Mutating a minibinder against an archaeal molybdopterin synthase sulfur carrier subunit

Target, the sulfur carrier subunit: MMVIKVKIFSTLAEKVGIREMDIEYKPKMTVRDIAKILASKYPKILELLDTEEILTAVNHRYTSPDTEVKDGDEVAFMPPVSGG

Starting binder: MKKYKLIITLYDKNDKPVAVVEIVSDEPFSEDEAYEISAKIGKQFKGVADISFELKEFKENVQ

Folding the sequences together gives this model.
């Protein structure tokens, strides 16, 4: 019931090794806290997040990693869009 | 007949919507496409600080 849906897109999913997982929601959890959980699978994710080489979104809205999530939210991680 | 929408909302620095772009297709949009298209469209507008999208399915009346 109290879950966050995490989705990883594009080439980042290959590096993390999964495309989707559920995690337990906890009060005051941020997108960065979720990235720390993913770091067990792909340790570089935190460095890339800090250098803005990974984009994040909550419920299909781009946001900063410091954004607080809510119970039932969908959180997405992806590489930057080329061509800009 | 089923149709699919990608609805993109662009926001300014004050979290106010400043534009809405709707793209309609006979085929579903993947989430990968939705994120990519939304980001590319956001780059075309000045003053955009944030972007969201929504995926919808609807039936078109053909009569």

The site comprises target strand residues K7, F9, A57, E74, A76 and M78 and loop residues S10, R19, H60, R61, Y62, V81 and S82. The binder meets it mainly with helix 1 and strand 3. All structures and outcomes here come from computation, so they are plausible predictions that no experiment has checked. Each variant is built on and compared with the baseline, the best design so far. Mutations always refer to the binder.

What does S52W/F53D do to the starting design?

Result: The modelled interface deteriorates sharply, and no reliable pose emerges. In strand 3, S52 originally lies against target R61, while F53 rests on target H60 and makes a backbone hydrogen bond with it. Tryptophan may crowd R61, and aspartate removes an aromatic surface, but their effects cannot be separated.

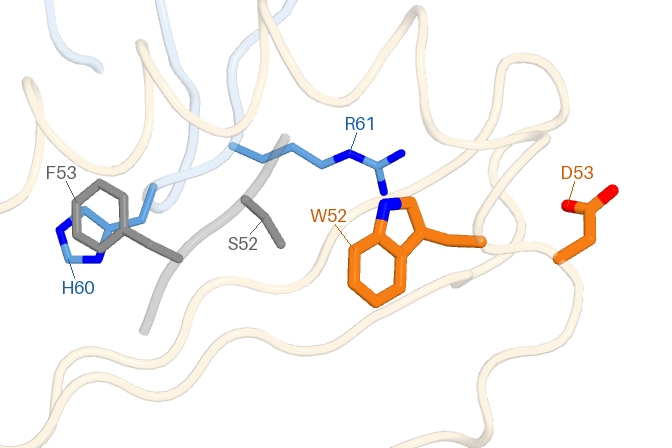
S52W/F53D is laid onto the earlier pose near target H60 and R61, with old side chains gray, new ones orange and target residues blue. Throughout, dashed lines are the polar contacts of just the one model drawn; the text counts only contacts that most of the models share.

How does D15E/Y35V fare?

Result: It is strongly disfavored by the calculation, which cannot place the binder with confidence. Loop residue D15 had a salt bridge to target R61, and glutamate keeps that charge. Y35, in helix 1, lay against target F9, A57, H60, Y62, A76 and M78 and hydrogen-bonded to the Y62 backbone. Valine can neither fill that space nor offer a hydroxyl, making it the likelier cause.

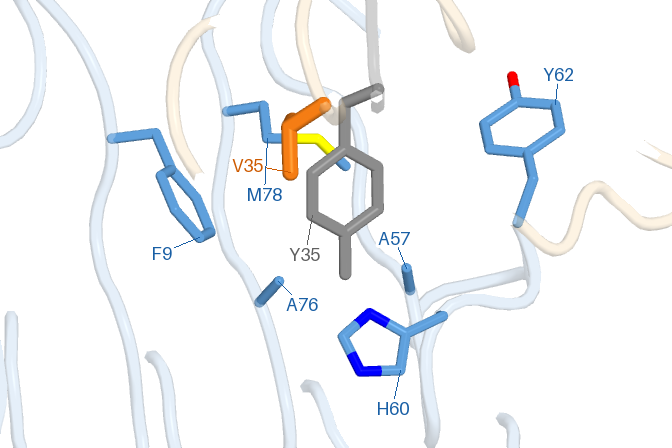
Y35V is shown with target F9, A57, H60, Y62, A76 and M78.

What follows from D50N in strand 3?

Result: Predicted affinity increases, and this variant becomes the baseline. D50 lay against target R61 and formed a salt bridge with it, whereas N50 hydrogen-bonds to the target Y62 backbone. An amide can donate hydrogen bonds as well as accept them, and may be easier to shield from water than a carboxylate. Binder D15 also remains available to pair with R61.

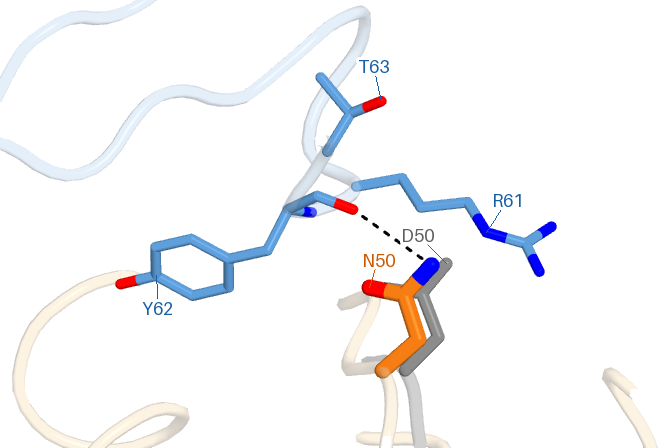
D50N is shown with target R61, Y62 and T63.

What is the effect of D32E/K40R/S52A?

Result: The modelled interface improves, and all three mutations are carried forward. In helix 1, D32 touched target F9, while the longer E32 meets target S10. R40 keeps the lysine's contact with target V81 and adds a hydrogen bond to the S82 backbone. A52 lies against target R61 as serine did, and binder N50 now touches R61 too. The new hydrogen bond may help, but no mutation is tested alone.

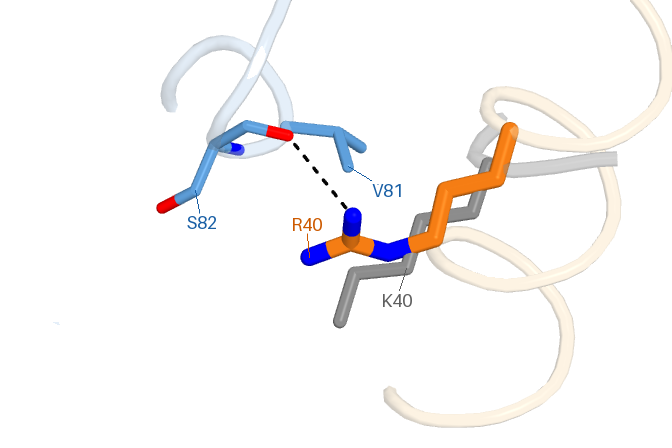
K40R is shown with target V81 and S82.

What happens with E36D in helix 1?

Result: Predicted affinity is essentially unchanged, so the baseline stays. E36 rests against target V81, which the shorter aspartate only grazes. This contact seems to contribute little, perhaps because binder A39 and R40 also cover V81.

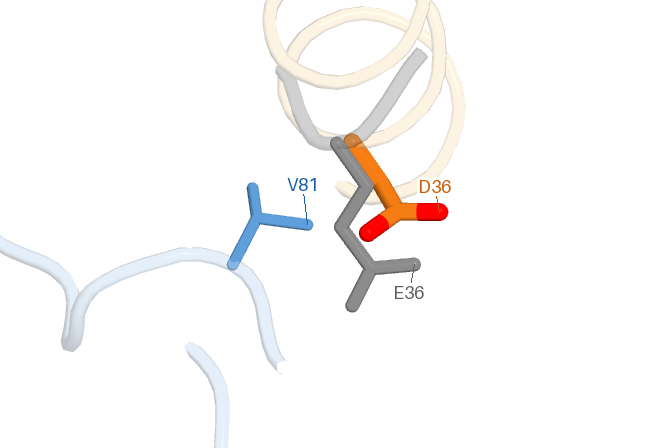
E36D is shown with target V81.

How does the calculation treat D15A/E31R/E36L?

Result: The variant is heavily disfavored and has no dependable pose. Alanine removes the charge that paired D15 with target R61, and leucine replaces the glutamate beside target V81. E31, in helix 1, had a salt bridge to target K7, a hydrogen bond to H60 and contact with F9, although it sat near the like-charged E74. Arginine might suit E74 but would face the positive K7, a plausible source of the loss.

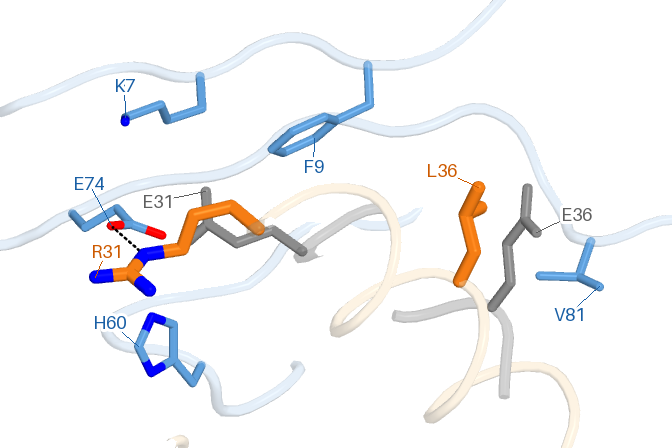
E31R and E36L are shown with target K7, F9, H60, E74 and V81.

What does A52I/F53W do on strand 3?

Result: Predicted affinity decreases. I52 still touches target R61, and W53 keeps both the side-chain contact and the backbone hydrogen bond with target H60. Elsewhere, binder E31 loses its hydrogen bond to H60, while E32 gains a salt bridge to target R19. The larger side chains may disturb the fit around H60 by more than the new bridge repays.

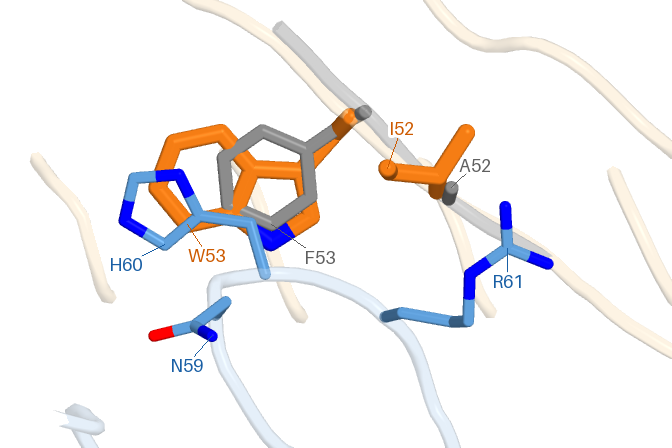
A52I and F53W are shown with target N59, H60 and R61.

How does I51E/L55I compare with the baseline?

Result: The calculation has no clear preference, and neither mutation is kept. Like isoleucine, E51 lies against target Y62 and shares a backbone hydrogen bond with it. Position 55, further along strand 3, has no lasting target contact with either residue, and binder N50 shifts from target R61 to Y62. Glutamate's methylene groups may stand in for isoleucine beside the ring.

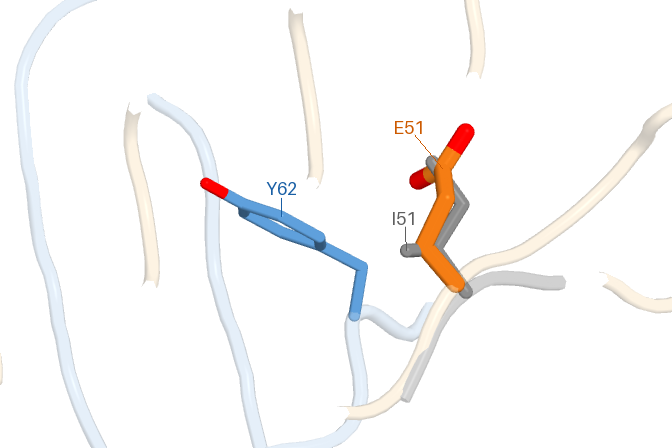
I51E is shown with target Y62.

What comes of Y35S/A39V in helix 1?

Result: Predicted affinity falls steeply, and the binder's placement becomes uncertain. Serine would leave empty most of the space Y35 fills among target F9, A57, Y62, A76 and M78. Valine adds bulk where A39 fits against target Y62 and V81. Either could hurt, though the earlier Y35V variant also points to loss of the ring.

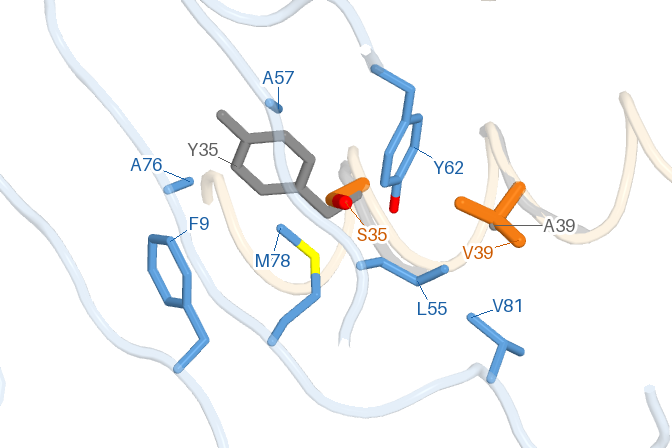
Y35S/A39V is laid onto the earlier pose with target F9, L55, A57, Y62, A76, M78 and V81.

What is the outcome of S38A?

Result: The modelled interface is about as good as before, and the baseline stands. S38, in helix 1, only brushes target Y62, and alanine makes no consistent target contact. The hydroxyl appears dispensable, and alanine's preference for helices brings no evident gain here.

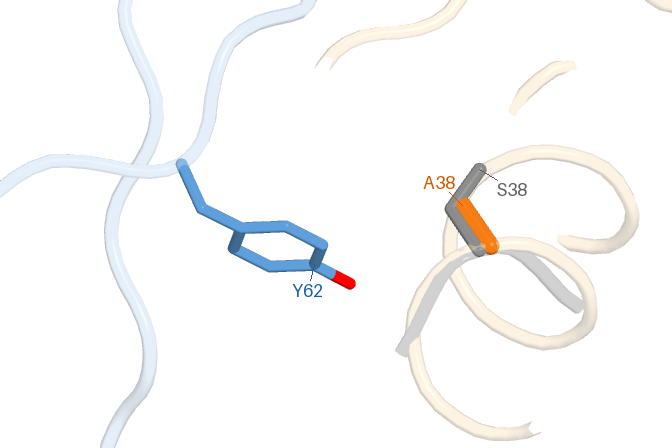
S38A is shown with target Y62.

How does D15Q/E31D/K43R affect the design?

Result: It is expected to reduce affinity. Q15 replaces the salt bridge to target R61 with a hydrogen bond. D31 keeps the salt bridge to target K7 and the contact with F9, and remains near E74, but loses the hydrogen bond to H60. In helix 1, R43 hydrogen-bonds to the backbone of target V81 and S82, where the baseline's K43 only skims the target's tail. Binder E32 also leaves target S10. The shorter reach at position 31 may matter, though it is not isolated.

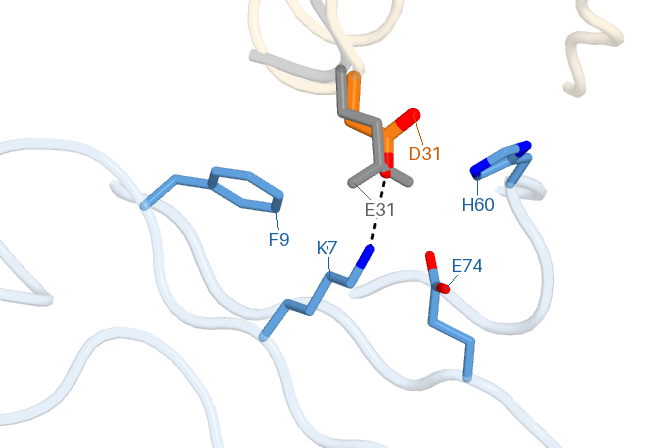
E31D is shown with target K7, F9, H60 and E74.

What does the model make of E31S/A52I?

Result: The modelled interface deteriorates greatly. S31 still touches target F9 but loses both the K7 salt bridge and the H60 hydrogen bond. I52 stays against target R61, while binder N50 loses its contact there. Neither a new hydrogen bond from binder Y35 to target E74 nor removing the acid beside E74 compensates. The earlier A52I variant lost less, which suggests that E31's polar contacts matter.

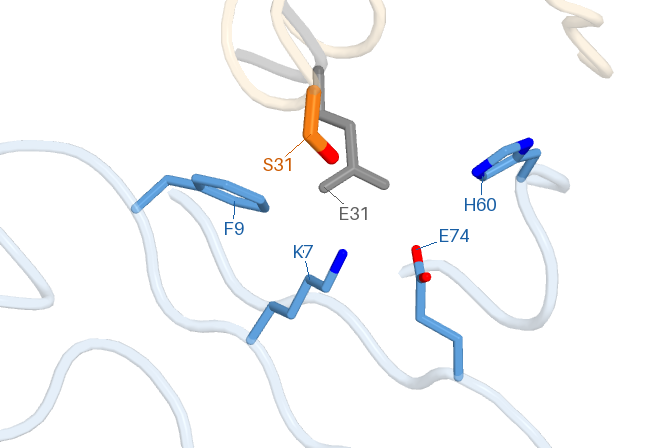
E31S is shown with target K7, F9, H60 and E74.

What does V21I do in strand 2?

Result: Predicted affinity holds level, and the mutation is not adopted. Neither valine nor isoleucine maintains contact with the target, so the extra carbon is apparently accommodated without affecting the interface.

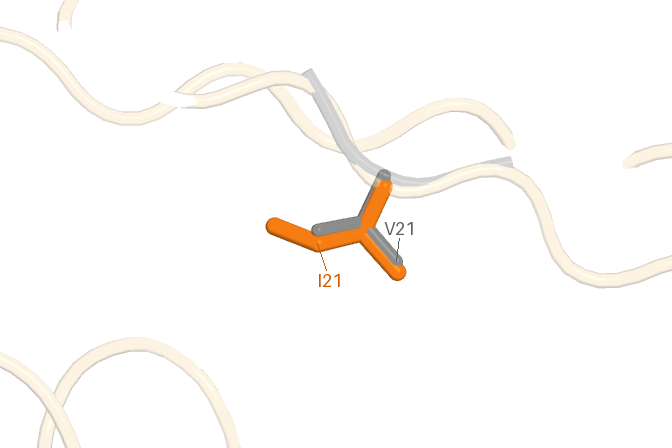
V21I is shown, with no target residue near enough to draw.

How does D15N/I51V turn out?

Result: It is neither favored nor disfavored by the calculation, leaving the baseline in place. N15 trades the salt bridge to target R61 for a hydrogen bond. V51 keeps the backbone hydrogen bond with target Y62 but loses the side-chain contact, and binder N50 no longer touches R61. Neither the charge at 15 nor the side-chain contact at 51 seems essential.

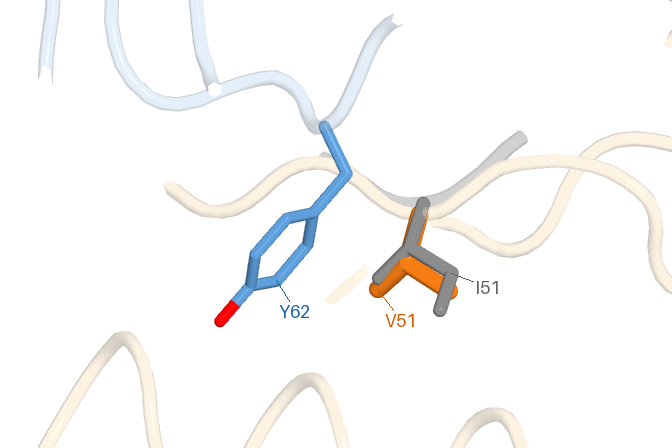
I51V is shown with target Y62.

What happens with D15S/N50L/F53D?

Result: The variant is expected to reduce affinity severely, and no trustworthy pose is found. Serine removes the charge facing target R61, leucine replaces the amide that lay against R61, and aspartate takes away the ring on target H60. Both variants containing F53D lose their pose, which casts suspicion on it, though it never appears alone.

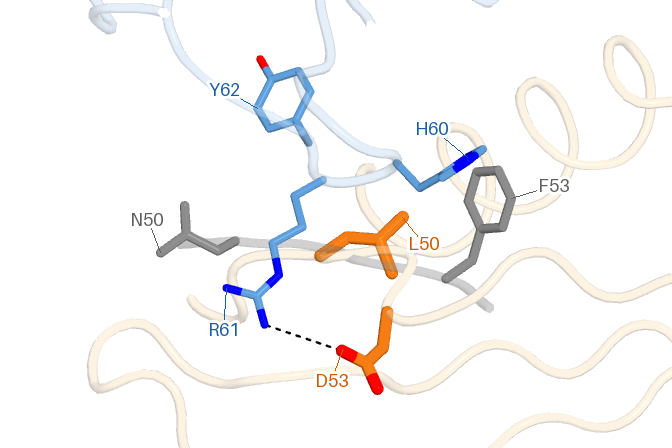
F53D and N50L are shown with target H60, R61 and Y62.

What is the effect of D15W/N50D/A52F?

Result: Predicted affinity decreases. W15 gives up the salt bridge and hardly reaches target R61, D50 keeps contact with R61 and restores a salt bridge to it, and F52 spreads across target H60 and R61. The added contacts do not explain the loss. However, N50D reverses an earlier gain, and aromatic bulk may be awkward in this polar region.

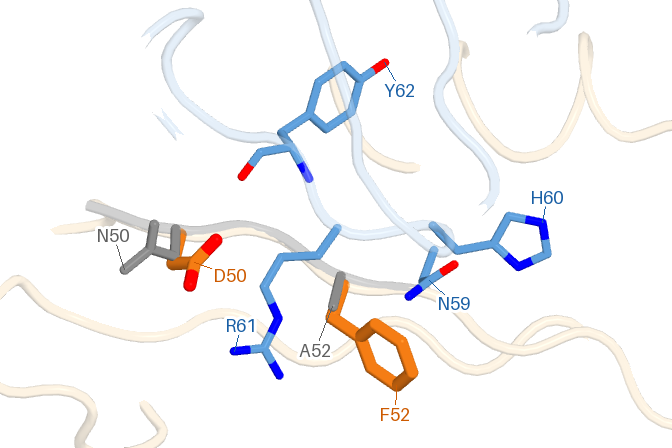
A52F and N50D are shown with target N59, H60, R61 and Y62.

How does S38A/I51E fare?

Result: It is expected to enhance affinity and becomes the baseline. A38 grazes target Y62 as serine did, and E51 preserves isoleucine's contact and backbone hydrogen bond with Y62. The differences lie elsewhere. Binder E32 gains a salt bridge to target R19, and N50 moves against Y62 while now hydrogen-bonding to R61, although R40 loses its hydrogen bond to target S82. S38A alone and I51E with L55I were neutral, so the gain may reflect a subtle joint adjustment that their own contacts do not reveal.

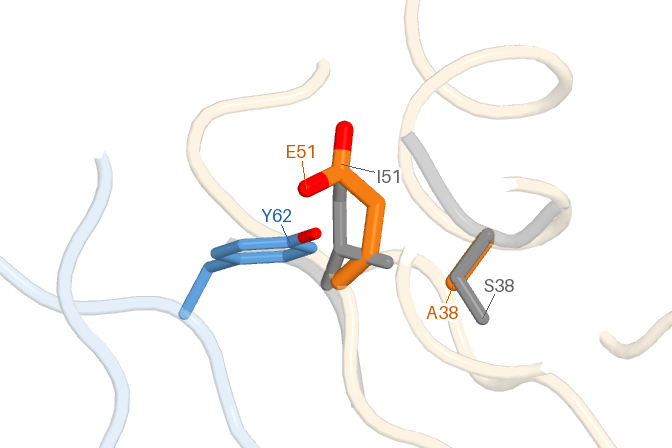
I51E and S38A are shown with target Y62.

This variant is the best overall. It carries D32E/S38A/K40R/D50N/I51E/S52A, has a confidently modelled interface and is strongly favored over the starting design by the calculation.

Final binder: MKKYKLIITLYDKNDKPVAVVEIVSDEPFSEEEAYEIAARIGKQFKGVANEAFELKEFKENVQ

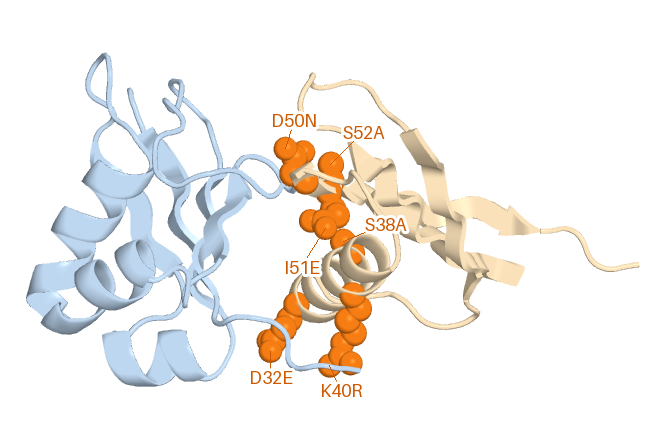
The final complex is shown with the target pale blue, the binder pale orange and side chains that differ from the start as orange spheres.

The predictions favor a binder whose helix places tyrosine at 35 in the largely hydrophobic patch around target F9, A57, Y62, A76 and M78, with glutamate at 31 long enough to reach both target K7 and H60. The favored helix also has E32 toward target S10 and R19, a small A39 between Y62 and V81, and long basic residues at 40 and 43 near V81.

On strand 3, they favor backbone pairing of binder 51 and 53 with target Y62 and H60, asparagine over aspartate at 50, a small residue at 52 and phenylalanine at 53. Binder Y11 and D15 flank target R61, and asparagine appears acceptable at 15. Positions 21, 36, 38, 51 and 55 tolerate the replacements tried.

The changes to avoid, all inferred from variants with several mutations, are shrinking Y35, shortening E31 or removing or reversing its charge, adding bulk at 52 and placing aspartate at 53.